Scientist: Which surface does this minibinder cover on its target, an NADH-quinone oxidoreductase from Bacteroidota?

Target sequence: MNTDEILKNIKDAFVSDVIDILKKSETRVIISIKPSSLLQIAEYVFKKLEFRFIIATANHTKKGFEILYHFSKDEIGLIANLHVVLPVEKPEIESLSNMFSATNWIEREMHELYGIVFKNHPEPKKLISEGNWAEGVYPYRREFK

Starting binder: SPEEMAALQFIYYVIYFSDGNSPEPHYESVKLQADYLKARGYKGYLKKAINDYRGLASDDIANMAEELVN

Predicted complex (target, then binder):
Amino acid sequence: MNTDEILKNIKDAFVSDVIDILKKSETRVIISIKPSSLLQIAEYVFKKLEFRFIIATANHTKKGFEILYHFSKDEIGLIANLHVVLPVEKPEIESLSNMFSATNWIEREMHELYGIVFKNHPEPKKLISEGNWAEGVYPYRREFK
Amino acid sequence: SPEEMAALQFIYYVIYFSDGNSPEPHYESVKLQADYLKARGYKGYLKKAINDYRGLASDDIANMAEELVN
């Protein structure tokens, strides 16, 4: 399957849960999805479409907390991002740690730095007590305006 | 390792949030993250990740990341 066929396949499988698709190039795509659909779509991309999970990254923007989940289809050099936007006042999303062990540490880091809550995380305690931030202080949060 | 993962996250953050149409990454956020990782003693891991990325992708993005780490 080429990039366009993959994007159509995902869009057709998740019609109501895919918010937008941005094709930056044949090798770089961003698929904005409803946060509530993350587990379903990530499982589909991993198991059905045989993408490899790379990493997750987060940012605090004017829209809220944005997370990019980076997947690779190495056969065609495609990196696809699943993109979610979480409200700052209640930034919750399902943990992917039961599917991708690499996210265990990643999600704890995001929790500590942004205060994002990863539901059903297998190890919900902060890993990095060595970081020495006060409870409730989130170093990567920003003020806008 | 956690240090290598943190450096990789930073590189992916610079690449994808800097290039994204929807996300609004901007210099202040990228600088804040770079400053925090340097304060945690991760400067060497950041430089290694930038060098590895430079061999695989755009020099312009690698140059911007290196400026922030220095």

Colleague: Its first helix lies mainly across the target's strands, while its second meets neighboring helices and loops. All structures and changes in binding here are computed by a model that assesses predicted interfaces; none is measured. Each step edits the parent, the best design so far.

Scientist: What do F17Y, D19K, E24D and Y36I do?

Colleague: The variant underperforms badly in silico and has no reliable pose. In the parent, binder Phe17 rests on the target's strands and Tyr36 against target Trp133, Pro139 and Tyr140. Disturbing either ring may be costly.

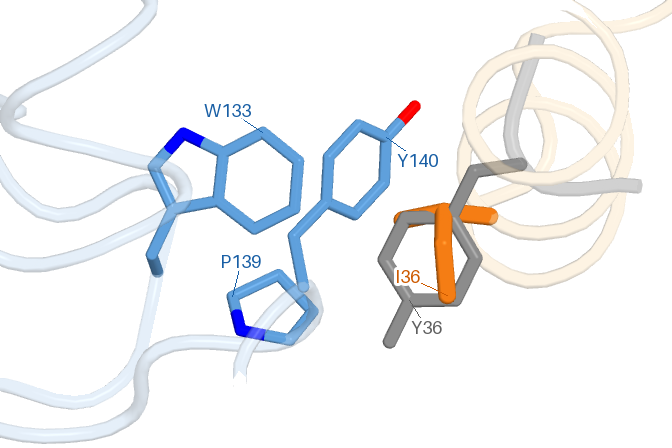
Y36I beside target Trp133, Pro139 and Tyr140, with the old side chain gray, the new one orange and target residues blue. Dashes in these pictures mark polar contacts in a single prediction; only those that persist from model to model count as bonds in the text.

Scientist: And F17V, D19L, S29V and R40A?

Colleague: This set underperforms, and its placement is uncertain. Valine is smaller than binder Phe17 and cannot reproduce Ser29's hydrogen bond to target Asn59, while alanine cannot form Arg40's salt bridge to target Glu109. Any of these could contribute.

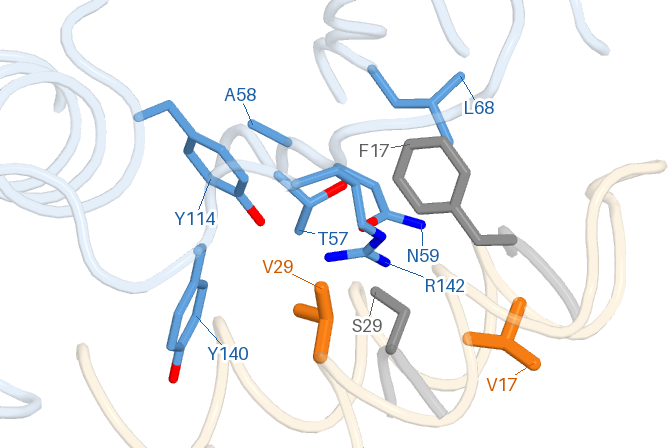
F17V and S29V near target Asn59, Leu68 and Arg142.

Scientist: How about E24G with L37I?

Colleague: The pair underperforms, without a dependable pose. Neither original residue has much target contact, so the contacts do not explain it. Both replacements might destabilize the binder's second helix.

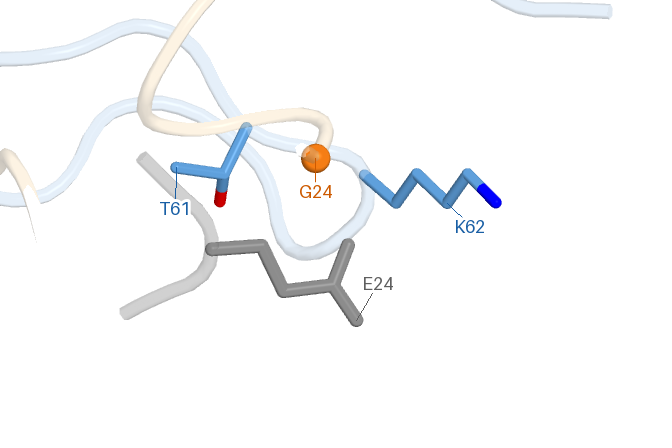
E24G overlaid on the parent's pose, near target Thr61 and Lys62.

Scientist: What comes of Y12N, G20F, N21I and Q33W?

Colleague: They underperform, leaving the new contacts unclear. Binder Tyr12 ordinarily covers target Ile54, Ile55 and His70, and Gln33 hydrogen-bonds to target Tyr114. Asparagine may be too small for the first site, or tryptophan too bulky for the second.

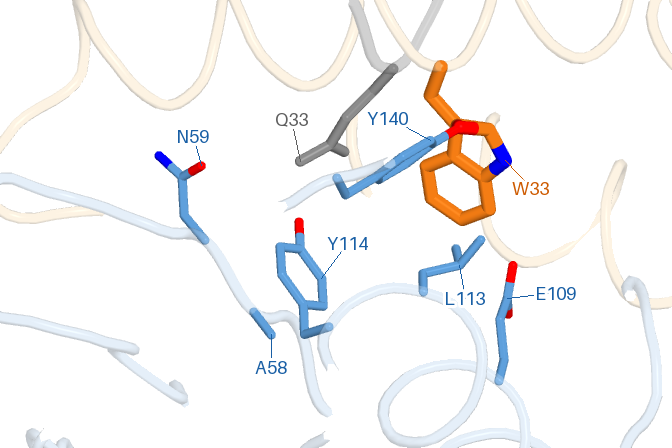
Q33W among target Asn59, Tyr114 and Tyr140.

Scientist: And Y13F with Y16F?

Colleague: This pair outperforms the parent by a wide margin in silico and is carried forward. Removing the hydroxyls sacrifices hydrogen bonds to target Asn59 and Arg28. However, binder Phe13 still lies against target Asn59 and adds Thr57, while Phe16 stays against target Arg28, His70 and Ile79. Binder Tyr36 loses contact with target Trp133. Perhaps those bonds do not repay the cost of taking hydroxyls out of water, though neither edit can be credited alone.

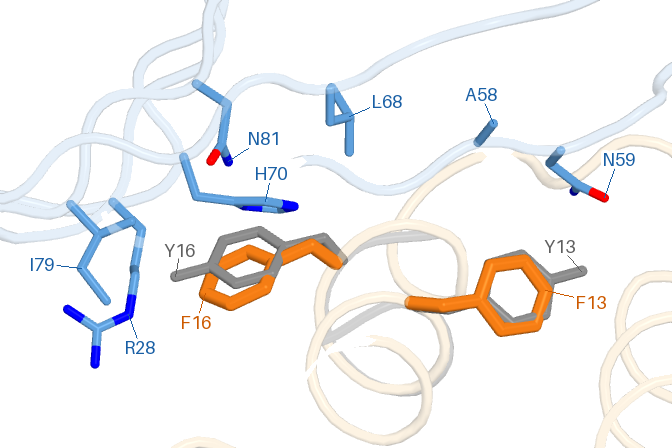
Y13F and Y16F with target Arg28, Asn59, His70 and Ile79.

Scientist: What about L8F, L32Y and Q33H?

Colleague: They greatly underperform the new parent, and no pose is trustworthy. Binder Leu8 fits against target Ile55, and Leu32 against target Tyr140 and Arg142. Rings could crowd these sites, and histidine may miss Gln33's bond to target Tyr114.

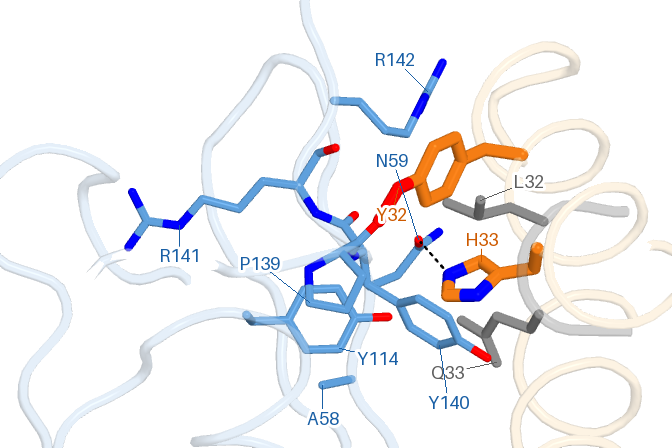
L32Y and Q33H near target Tyr114, Tyr140 and Arg142.

Scientist: How do F13V, F16H, E24Q and Q33E fare?

Colleague: The variant underperforms heavily and cannot be placed reliably. Shrinking binder Phe13 and making Phe16 more polar plausibly erodes packing across the target's strands.

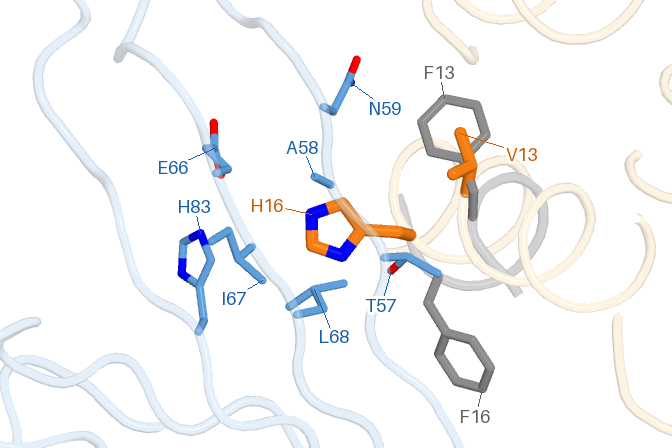
F13V and F16H overlaid on the parent's pose, with target Thr57, Asn59 and Leu68.

Scientist: And F16Y with Q33R?

Colleague: That roughly ties in silico, so the parent stays. Binder Tyr16 keeps the same packing partners, while Arg33 retains the bond to target Tyr114 and adds bonds to Asn59 and the Ala58 backbone. Binder Ile15 and Asp19 also engage target Arg28. Extra polar contacts need not improve predicted binding.

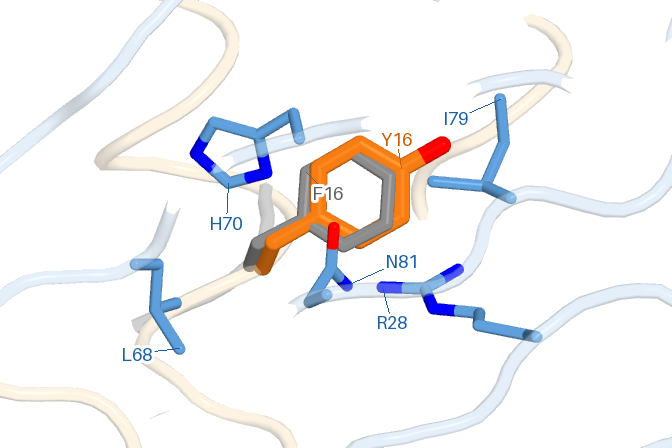
F16Y beside target Arg28, His70 and Ile79.

Scientist: What happens with Y12F, F17L, Y36A and R40K?

Colleague: Together they underperform. Binder Phe12 preserves its predecessor's contacts, but Leu17 keeps only target Asn59 from a broad patch, Ala36 keeps only target Tyr140, and Lys40 loses the salt bridge to target Glu109. Reduced coverage is a likely cause.

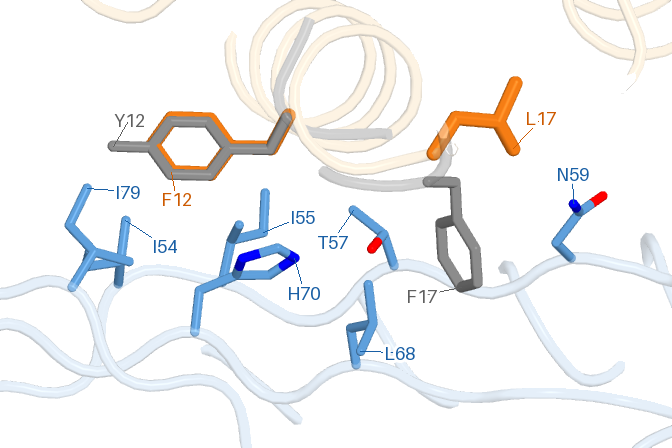
Y12F and F17L with target Ile55, Asn59, Leu68 and His70.

Scientist: And Y12Q with F17Y?

Colleague: This variant underperforms by a long way. Binder Gln12 loses target Ile54 and His70, while binder Met5, Leu8 and Gln9 all come off target Ile55. Tyr17 retains most of its packing and bonds to the target's Glu66 backbone, which apparently cannot compensate.

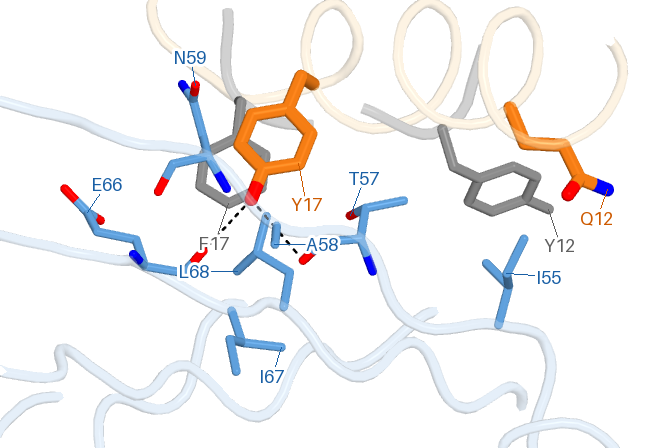
Y12Q and F17Y near target Ile55, Asn59, Glu66 and Leu68.

Scientist: What do M5G, L37F and R40Q give?

Colleague: They underperform severely, with no settled pose. Glycine removes the binder side chain touching target Ile55 and may loosen the helix. Glutamine lacks the charge that pairs binder Arg40 with target Glu109.

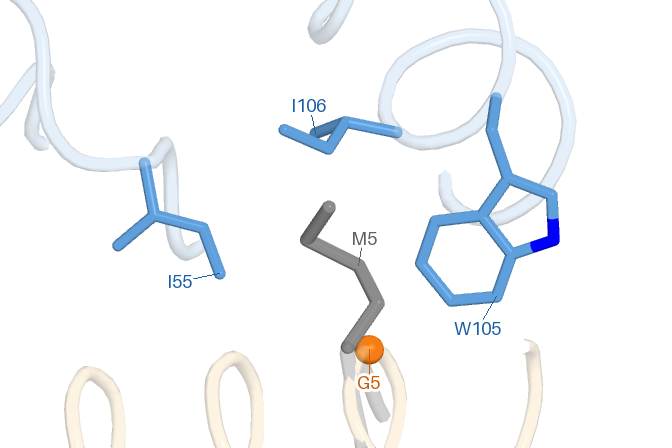
M5G overlaid on the parent's pose, beside target Ile55, Trp105 and Ile106.

Scientist: How about Q9N, G20L and E28D?

Colleague: These strongly outperform in silico, giving a new parent. Where glycine has no lasting contact, binder Leu20 reaches target Ile30, Leu68 and His83. Binder Asp28 forms a salt bridge with target Arg142, as does Asp19 with target Arg28. Asn9 keeps the bond to the target's Ala56 backbone but leaves Ile55. Burying more hydrophobic surface is an attractive explanation, although the edits are not separated.

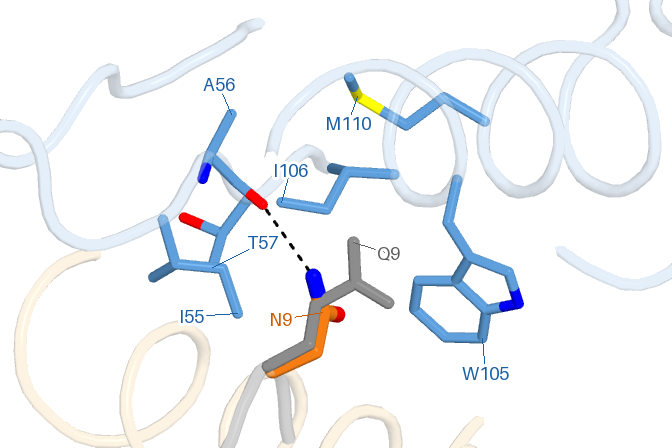
Q9N beside target Ile55, Ala56 and Thr57.

Scientist: And F17E, Y36G, L37K and L56I?

Colleague: The result underperforms sharply, and its pose is unresolved. A charge replaces binder Phe17 near target Leu68 and Glu66, risking repulsion from the latter. Glycine also removes the ring covering target Leu113, Pro139 and Tyr140.

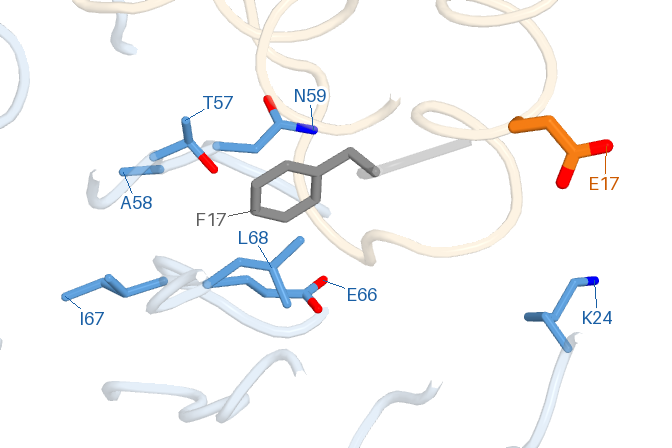
F17E overlaid on the parent's pose, near target Asn59, Glu66 and Leu68.

Scientist: What follows from N9Q, I15D, E24N and Y36A?

Colleague: They underperform by a large margin, and the binder shifts. Its Gln9 regains target Ile55, and Asp15 pairs with target Arg28. But binder Asp19 loses that arginine, Asn24 loses the salt bridge to target Arg142, and Ala36 gives up target Leu113 and Pro139. The losses seem to dominate.

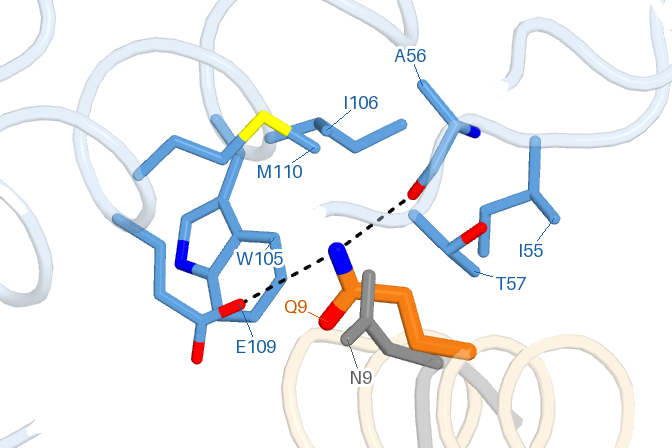
N9Q with target Ile55, Ala56 and Thr57.

Scientist: And Y12G, L20F, L32K and Q33L?

Colleague: This combination greatly underperforms, with no credible placement. It removes binder Tyr12's ring and Gln33's ability to bond to target Tyr114. Phenylalanine might also fit the Leu20 site poorly.

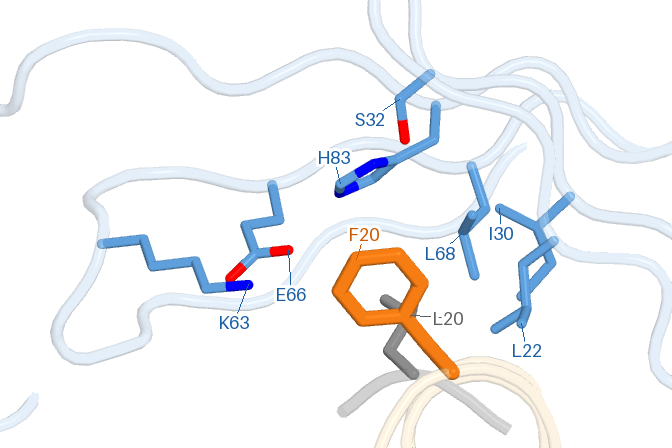
L20F among target Ile30, Leu68 and His83.

Scientist: What about N9T with L37Y?

Colleague: The pair underperforms. Binder Thr9 loses the hydrogen bond to the target's Ala56 backbone, while Tyr37 only grazes target Tyr140, as leucine does. Threonine probably lacks the reach of either amide, and new contacts elsewhere do not seem to make up for it.

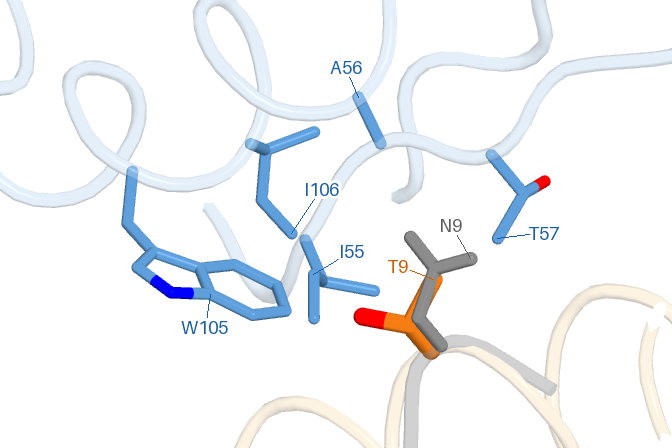
N9T near target Ile55, Ala56 and Trp105.

Scientist: How do P2R, N9Q, P25E and S29V fare?

Colleague: They outperform the parent in silico and are kept. Binder Arg2 lies against target Trp105 and pairs with Glu109, while Gln9 recovers target Ile55. Binder Glu25 forms a salt bridge with target Arg142 as Asp28 loses its own. Val29 trades hydrogen bonds for packing against that arginine, and binder Asn21 now bonds to target Asn59, though Gln33 loses its bond to target Tyr114. Matching charges and added packing may jointly explain the gain.

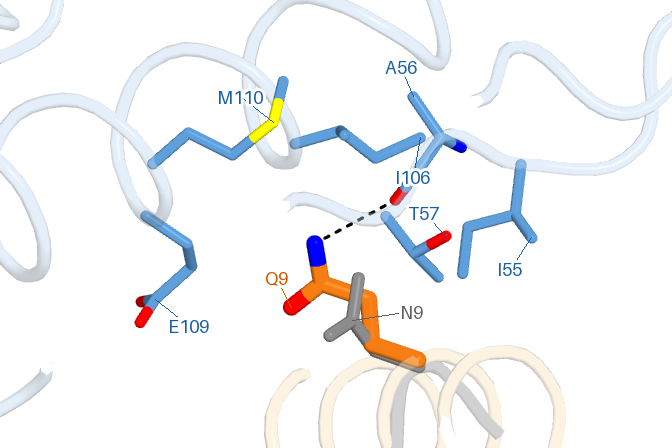
N9Q beside target Ile55, Ala56 and Ile106.

Scientist: Which design is best overall?

Colleague: That variant, which far outperforms the start in silico. It carries P2R, Y13F, Y16F, G20L, P25E, E28D and S29V, with position 9 back to glutamine.

Its sequence: SREEMAALQFIYFVIFFSDLNSPEEHYDVVKLQADYLKARGYKGYLKKAINDYRGLASDDIANMAEELVN

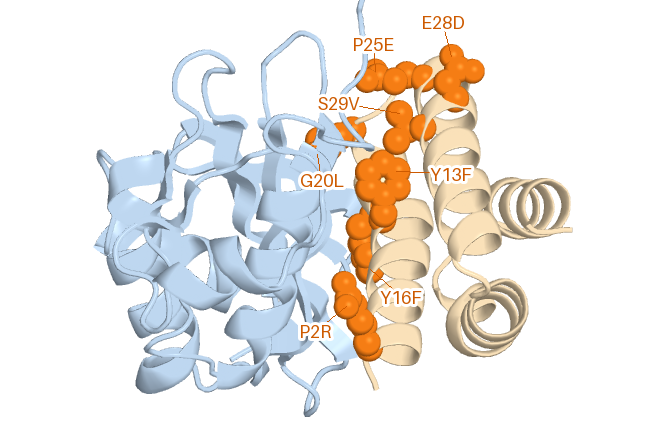
The final complex, with the target pale blue, the binder pale orange and side chains that differ from the start as orange spheres.

Scientist: So what does this target want from a binder?

Colleague: The predictions favor a largely hydrophobic first helix over the target's strands: an aromatic ring at binder position 12, phenylalanines at 13, 16 and 17, and leucine at 20, with Met5 and Leu8 against target Ile55. Tyrosine may be tolerated at 16. Position 9 suits an amide that reaches the target's Ala56 backbone.

On the second helix, they favor Leu32 and Tyr36 around target Tyr140. At the edges, they favor acidic side chains facing target Arg28 and Arg142, and arginine near target Glu109.

They argue against shrinking the rings at 12, 13, 17 and 36, putting charge at 17, or replacing packed side chains with glycine. Because every step combines edits, each single-position preference remains an inference.